Side-chain swaps in an antibody Fv against a histidine kinase domain

The target is a signal transduction histidine kinase dimerisation/phosphoacceptor domain-containing protein from an Acidobacteriota bacterium.

Target sequence: MGTRDSSGGVNGGCSADFGEILRHEVNNPLTGILGNAEMLLAKRDYLPASAIERLETIAHLAVRLRETVRRLSSALELRLAG

Starting Fv, with each chain numbered sequentially: VH: QVQLVQSGAEVKKPGSSVKVSCKASGGSSSSDYLSWVRQAPGQGLEWMGGIDLDFGVANYAQKFQGRVTITADESTSTAYMELSSLRSEDTAVYYCARWKLREYSYTLDYWGRGTLVTVSS VL: DIQMTQSPSTLSASVGDRVTITCRASEGILFFLAWYQQKPGKAPKLLIYKADYLLSGVPSRFSGSRSGTEFTLTISSLQPDDFATYYCQQEFSDPLTFGGGTKVEIK

The two are predicted to dock like this:
Amino acid sequence: MGTRDSSGGVNGGCSADFGEILRHEVNNPLTGILGNAEMLLAKRDYLPASAIERLETIAHLAVRLRETVRRLSSALELRLAG
Amino acid sequence: QVQLVQSGAEVKKPGSSVKVSCKASGGSSSSDYLSWVRQAPGQGLEWMGGIDLDFGVANYAQKFQGRVTITADESTSTAYMELSSLRSEDTAVYYCARWKLREYSYTLDYWGRGTLVTVSS
Amino acid sequence: DIQMTQSPSTLSASVGDRVTITCRASEGILFFLAWYQQKPGKAPKLLIYKADYLLSGVPSRFSGSRSGTEFTLTISSLQPDDFATYYCQQEFSDPLTFGGGTKVEIK
């Protein structure tokens, strides 16, 4: 797993940031998914009921995944620290 | 129909620990999330934490971080909440509640009857 | 943490009255809000999920609505069985915080 760190340092042996990287790399697209679902749901008067239900399901799954990643990253950080 | 059966009432001294159990009877048909919620006498509901039963990973409210441990035993369909370093303000009814993650279909919600934990000197 | 400010804390009403209870989230939670009813000595009972979806078996006099970060539970015509304490809960982000509750009492 190579890194292209713009902060200038490459340290191949450092895993201290893995939980943070996991959260950032997964949560950024999840925020985008939630934002797009919210934008479409704001126009629900122009959507069929089935589309509304799918968008609500997409938003729900995105929130579920975000919280799962938060819990997993915390559990991994404890294992690596101990 | 799933029922959540909690362990019986407990009386504890300050500084000790309590472990409350919550057993699902009637089986579980899908993955879900189990929460622990407490209610002090005359007070509102307070979320303490929960556990994702598929991954076995728990999370906690910051207020309880370091004092609460939530676990689950899949073989017995039982979840546990252990609260340590008990104080008198931990006197409360402790509920377990199971919430299915919502999808397209109708979602069921189940609560245990509660477990009274009294902390007295 | 997301704070849920519920109002009023106590509400006196008569059978037949229209009752409105409000929760305001301290930040955006989309539609991730549930409403619960609790009677003395009993566990809470889910009434409404996803802000405005009525759980099967709950009487149609109950309804929920959302405007931005403000959520409302309405009982269109209060019945004797509805005297209870009501709580909102956000389900958007851990910790899954509850509102402070609204006790609906007989006038």

All structures and outcomes here come from computer predictions of the interface, and none was measured in a lab.

Trial 1 changed heavy alanine 58 to glutamate, and the predicted effect was essentially neutral. Ala58, in CDR-H2, had made no consistent contact with the target, and the glutamate only grazed the target's Arg71. An acid near an arginine can be useful, but this one formed no salt bridge. The starting sequence remained the working design.

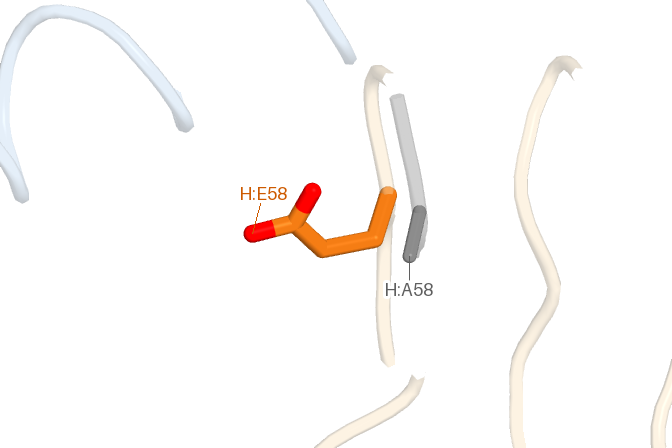
Heavy alanine 58 to glutamate, with the old side chain gray and the new one orange; target residues, blue in these close-ups, are too distant to be drawn here. Throughout, dashed lines are the polar contacts of just the one model drawn; some don't hold up in repeat predictions, and the text doesn't count them.

Trial 2 combined light leucine 30 to methionine with light aspartate 94 to serine, for a strongly positive predicted effect. In CDR-L1, Leu30 had rested against the target's Glu38, and the longer, more flexible methionine reached its Leu34 as well. In CDR-L3, Asp94 had formed a salt bridge with the target's Arg71 while sitting close to the like charge of its Glu67. Serine gave up the bridge, hydrogen bonded to Glu67 and made backbone hydrogen bonds with Glu67 and Arg70. Extra hydrophobic contact and relief of repulsion could both have helped, and this trial could not separate them. Both swaps entered the working design.

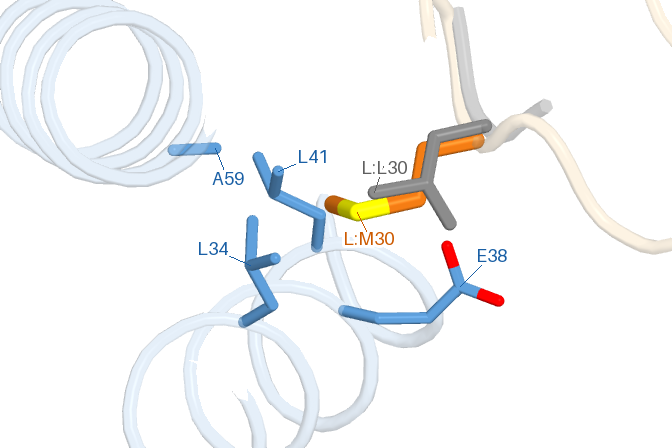
Light leucine 30 to methionine, with target Leu34, Glu38, Leu41 and Ala59.

Trial 3 paired heavy tyrosine 33 to aspartate with heavy asparagine 59 to glutamine. The predicted effect was negative. Tyr33 in CDR-H1 and Asn59 in CDR-H2 had both lain against the target's Arg71. Glutamine kept that contact and aspartate formed salt bridges with the target's Arg64 and Arg71, but heavy Phe55 lost touch with target Leu72. The new charge pairs may not have made up for the lost packing. Neither swap was kept.

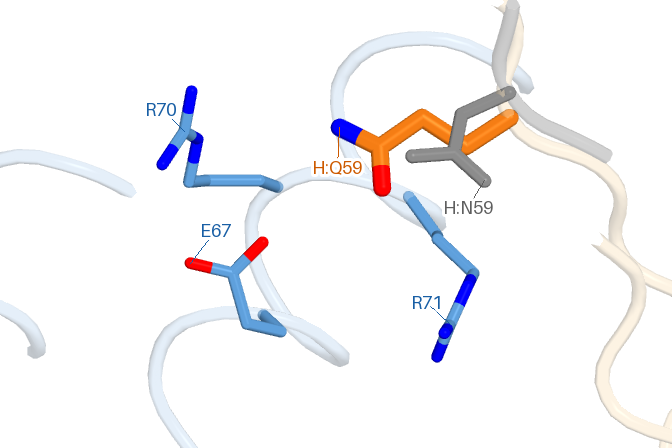
Heavy asparagine 59 to glutamine, with target Glu67, Arg70 and Arg71.

In trial 4, heavy tyrosine 106 to glutamate had a positive predicted effect. This CDR-H3 tyrosine had leaned on the target's His60 and Arg64, whereas the glutamate made no lasting contact. The contacts do not explain the gain, although an acid might suit this arginine-rich face from a distance. Glu106 joined the working design.

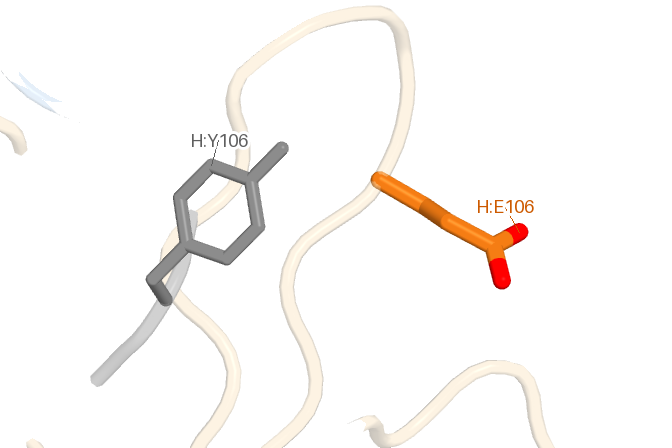
Heavy tyrosine 106 to glutamate, with the old binder laid onto the new pose and no target residue near enough to draw.

Trial 5 took heavy valine 57 to glutamate, and the predicted effect was strongly negative. Val57, in CDR-H2, had sat against the target's Arg71 and Ala75. Glutamate held on to Ala75 alone, with no salt bridge to Arg71, and heavy Tyr33 lost its own contact with that arginine. The position seemed to need a nonpolar surface against the arginine's long side chain, so valine stayed.

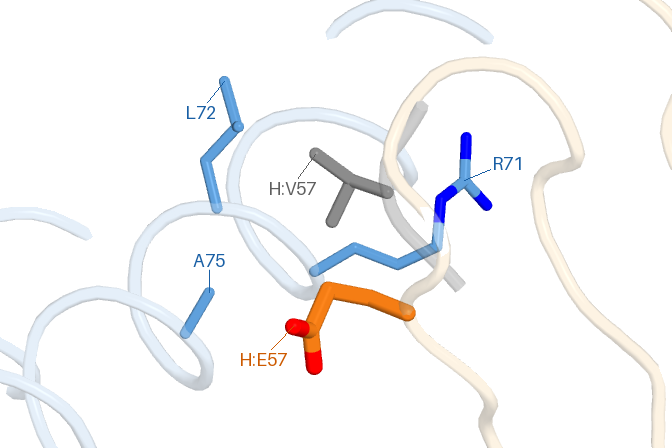
Heavy valine 57 to glutamate, with target Arg71, Leu72 and Ala75.

Trial 6, light serine 94 to glutamine, gave a large negative predicted effect. Both residues made a backbone hydrogen bond with the target's Glu67, but only serine added a side-chain hydrogen bond to it. Glutamine can also donate such bonds, so its greater length probably left the donor poorly placed. The swap was dropped.

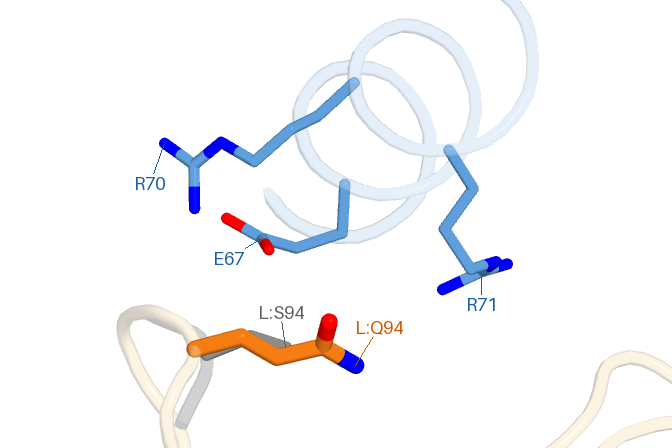
Light serine 94 to glutamine, with target Glu67, Arg70 and Arg71.

Trial 7 made two heavy-chain swaps, valine 57 to glutamate and asparagine 59 to tryptophan, with a negative predicted effect. Glu57 gave up valine's contacts with the target's Arg71 and Ala75 and formed a salt bridge with its Arg79. Trp59 lay against Arg71 as asparagine had, and heavy Tyr33 gained a hydrogen bond to target Arg64. The setback was smaller than with Glu57 alone, perhaps because of these new interactions, but the working design stayed ahead.

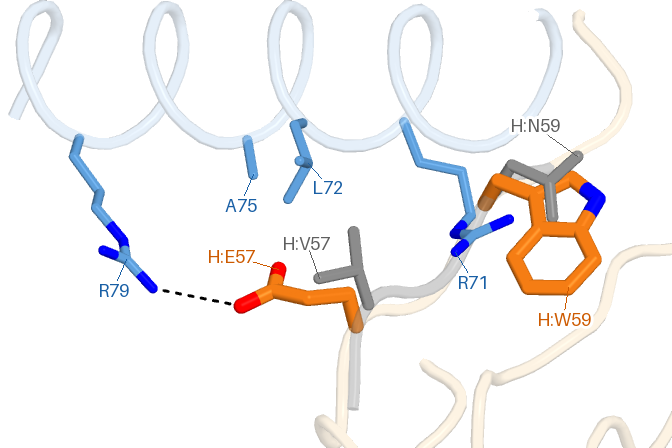
Heavy valine 57 to glutamate and asparagine 59 to tryptophan, with target Arg71, Leu72, Ala75 and Arg79.

For trial 8, light phenylalanine 92 to threonine, the predicted effect was sharply negative. This CDR-L3 ring had covered the target's Leu34 and Val63 while making a backbone hydrogen bond with its Arg66. Threonine preserved that bond and added a side-chain one to Arg66, and heavy Ser31 gained a backbone hydrogen bond with target Arg64. The hydrophobic contacts disappeared, however, and the extra polar bonds were apparently a poor substitute. Phe92 was retained.

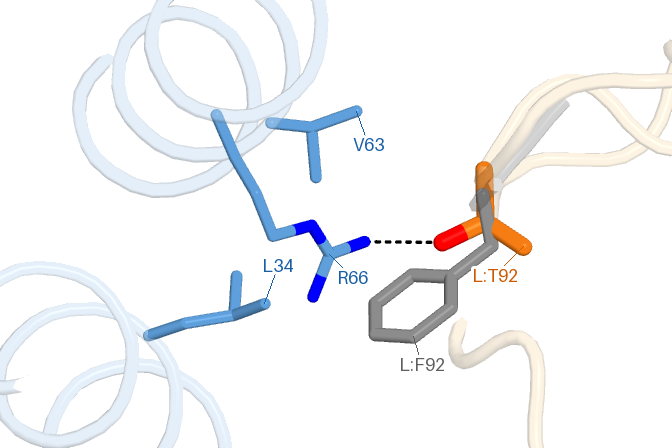
Light phenylalanine 92 to threonine, with target Leu34, Val63 and Arg66.

Trial 9 changed light phenylalanine 31 to tyrosine and light phenylalanine 92 to valine. Together they had a strongly negative predicted effect. Phe31, in CDR-L1, had nestled against the target's Leu41, Glu56 and Ala59, and Phe92 against its Leu34 and Val63. The variant could not be placed reliably on the target, so its contacts were unknown. Shrinking residue 92 was a plausible cause given trial 8, but the added hydroxyl at 31 could not be judged separately. Both were discarded.

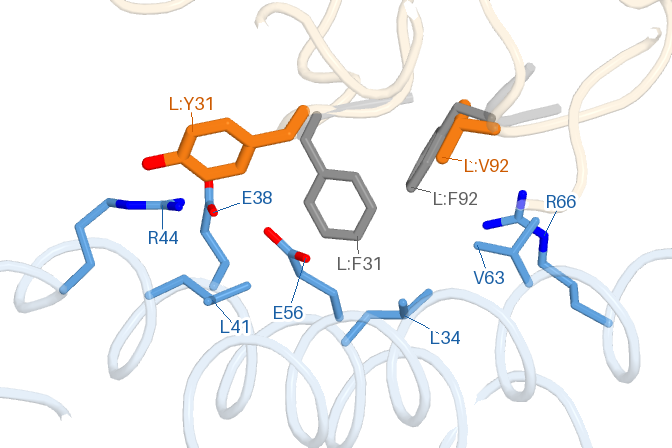
Light phenylalanine 31 to tyrosine and phenylalanine 92 to valine, laid onto the earlier design's pose, with target residues including Leu34, Leu41, Glu56 and Val63.

A swap of light serine 93 to arginine had a negative predicted effect in trial 10. The CDR-L3 serine had hydrogen bonded to the target's Arg70. Arginine lost that bond and brought a positive charge close to the target's Arg66 and Arg70, where repulsion was likely. Heavy Tyr104 picked up a hydrogen bond to target Arg54, but that did not rescue the variant, and serine stayed.

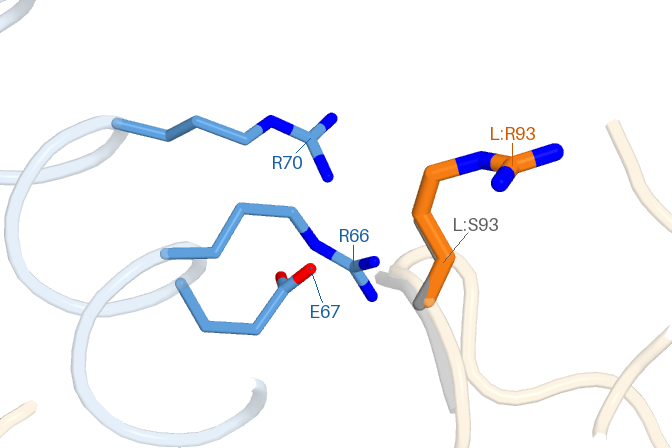
Light serine 93 to arginine, with target Arg66, Glu67 and Arg70.

Trial 11 combined light tyrosine 53 to phenylalanine with light phenylalanine 92 to proline, and the predicted effect was heavily negative. Tyr53, in CDR-L2, had both touched and hydrogen bonded to the target's Glu56, and phenylalanine lacks the hydroxyl for such a bond. Proline removed the ring that had covered target Leu34 and Val63, and it also restricts the backbone. No trustworthy pose emerged, and either swap could have been responsible. Neither went forward.

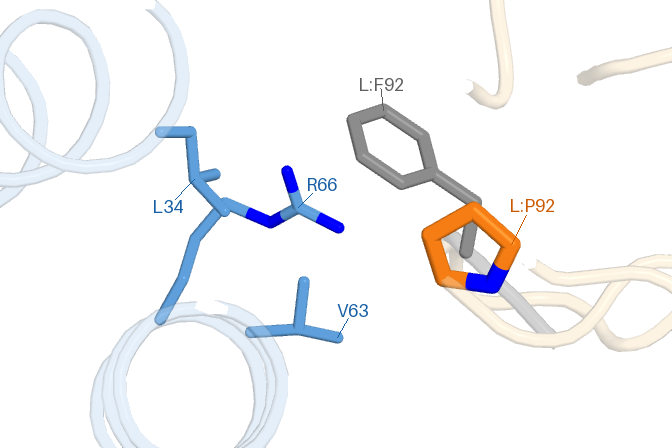
Light phenylalanine 92 to proline, laid onto the earlier design's pose, with target Leu34, Val63 and Arg66.

Trial 12 tested heavy tyrosine 33 to aspartate alone, and its predicted effect was negligible. Aspartate replaced the ring's contact with the target's Arg71 with a salt bridge, but heavy Asp52 lost its own bridge to that residue, so one acid effectively stood in for another. Heavy Asn59 gained a hydrogen bond to Arg71, and heavy Leu101 met target His60. This hinted that the loss in trial 3 involved Gln59 or the pairing, although the working design had since changed. Tyr33 remained.

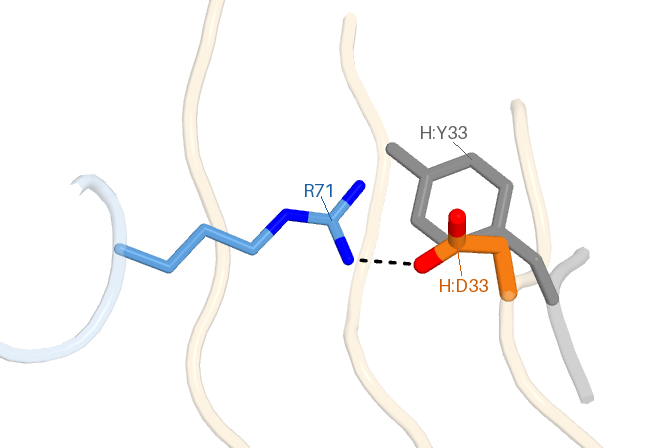
Heavy tyrosine 33 to aspartate, with target Arg71.

Trial 13 returned light methionine 30 to leucine and changed light serine 93 to aspartate, with a large negative predicted effect. Leucine kept the contact with the target's Glu38 but no longer reached its Leu34. Asp93 traded serine's hydrogen bond to target Arg70 for salt bridges with target Arg66 and Arg70, pressing against the former, but it also came close to the target's Glu67. Lost packing and repulsion between acids may both have contributed. The pair was rejected.

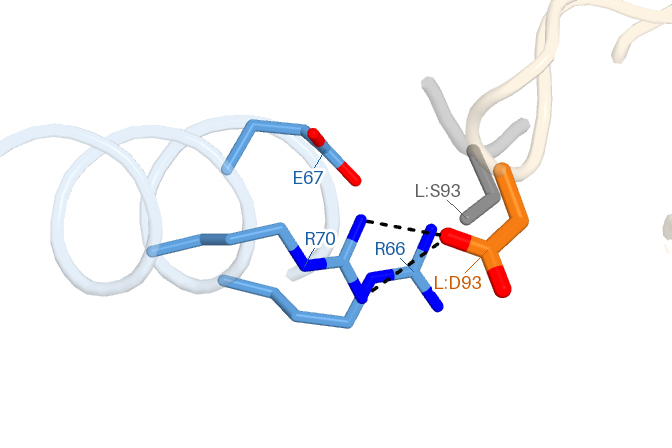
Light serine 93 to aspartate, with target Arg66, Glu67 and Arg70.

In trial 14, light serine 94 to arginine had a strongly negative predicted effect. In place of serine's hydrogen bonds, arginine lay along the target's Glu67 and formed a salt bridge with it, while approaching the like-charged Arg70. Heavy Tyr33, Val57 and Asn59 all lost contact with target Arg71. New contacts from heavy Phe55 to target Arg71, heavy Tyr104 to target Leu61 and light Met30 to target Ala59 did not compensate. As with glutamine, a long side chain seemed a poor fit, and Ser94 was kept.

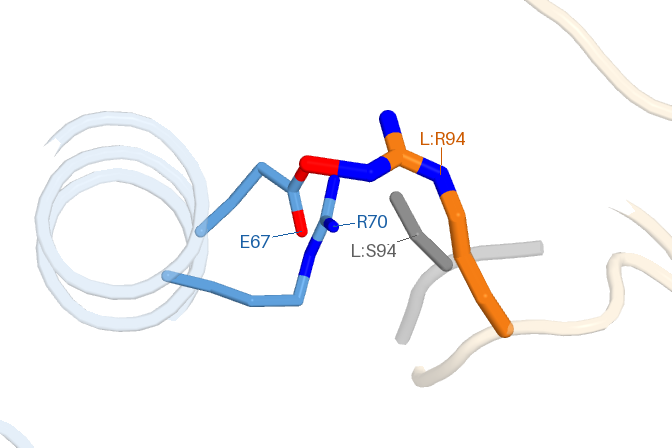
Light serine 94 to arginine, with target Glu67 and Arg70.

Trial 15 changed heavy valine 57 to leucine, and the predicted effect was positive. Valine had touched the target's Arg71 and Ala75, while leucine kept Arg71 and met Leu72 instead of Ala75. The larger hydrophobic partner probably gave a snugger fit, consistent with glutamate's poor showing at this position. Leu57 became part of the working design.

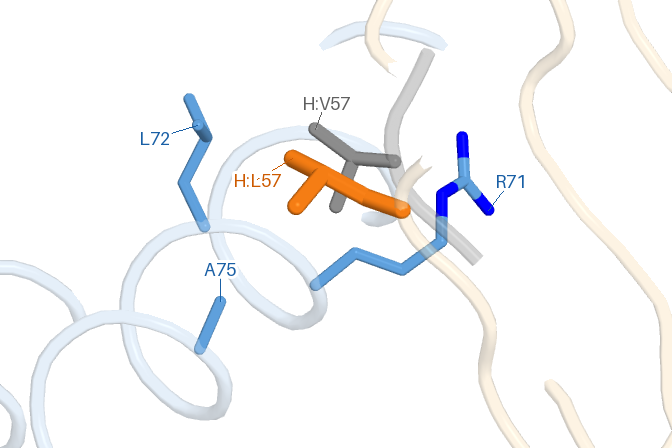
Heavy valine 57 to leucine, with target Arg71, Leu72 and Ala75.

Trial 16 tried light serine 93 to aspartate by itself, giving a negative predicted effect. Aspartate again replaced the hydrogen bond to target Arg70 with salt bridges to target Arg66 and Arg70, touching Arg66 and sitting near the target's Glu67. Next door, light Ser94 lost its backbone hydrogen bond with Glu67. With both charges nearby on the target, neutral serine seemed the better compromise and was kept. The steeper drop in trial 13 suggested that Met30 mattered too, though that comparison spanned the swap at heavy 57.

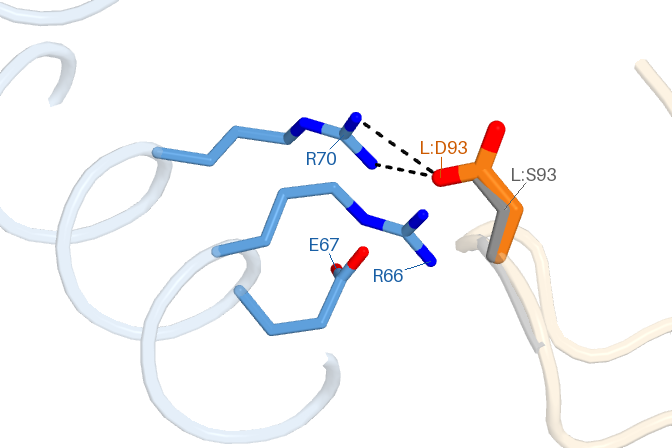
Light serine 93 to aspartate, with target Arg66, Glu67 and Arg70.

The best design overall was the one from trial 15, carrying light Met30 and Ser94 and heavy Leu57 and Glu106. Its interface was modelled with confidence, and the predicted effect of these swaps together was strongly positive relative to the start.

Final Fv: VH: QVQLVQSGAEVKKPGSSVKVSCKASGGSSSSDYLSWVRQAPGQGLEWMGGIDLDFGLANYAQKFQGRVTITADESTSTAYMELSSLRSEDTAVYYCARWKLREYSETLDYWGRGTLVTVSS VL: DIQMTQSPSTLSASVGDRVTITCRASEGIMFFLAWYQQKPGKAPKLLIYKADYLLSGVPSRFSGSRSGTEFTLTISSLQPDDFATYYCQQEFSSPLTFGGGTKVEIK

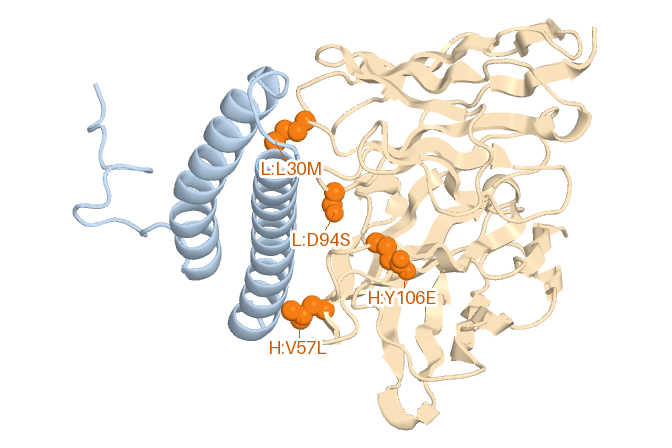
The whole final complex, with the target pale blue, the binder pale orange and the side chains that differ from the start shown as orange spheres.

For this target's helical face, the predictions favored substantial hydrophobic side chains on the light chain: Phe92 over target Leu34 and Val63, and Met30 reaching target Leu34, Ala37 and Glu38. Light Phe31 and Phe32 extended this cover to target Leu41, Ala59 and His60. Around the edge, light Lys50 and Tyr53 engaged target Glu56, and the light framework's Arg66 paired with target Glu38, though none of these supporting residues was tested alone. Beside the mixed charges of target Arg66, Glu67 and Arg70, small neutral hydrogen bonders did best, with serine at both light 93 and 94.

On the heavy chain, the predictions favored surrounding target Arg71 with Tyr33, Asn59, a salt bridge from Asp52 and a nonpolar residue at 57, where leucine also reached target Leu72. Heavy Phe55 met target Thr68, Tyr104 engaged target His60, Leu61 and Arg64, and glutamate was preferred to tyrosine at 106 without a steady contact. They argued against shrinking light Phe92, putting either charge at light 93, using a long side chain at light 94 or placing an acid at heavy 57. On this surface, a new salt bridge was no sign of a better design when it cost packing or brought like charges together.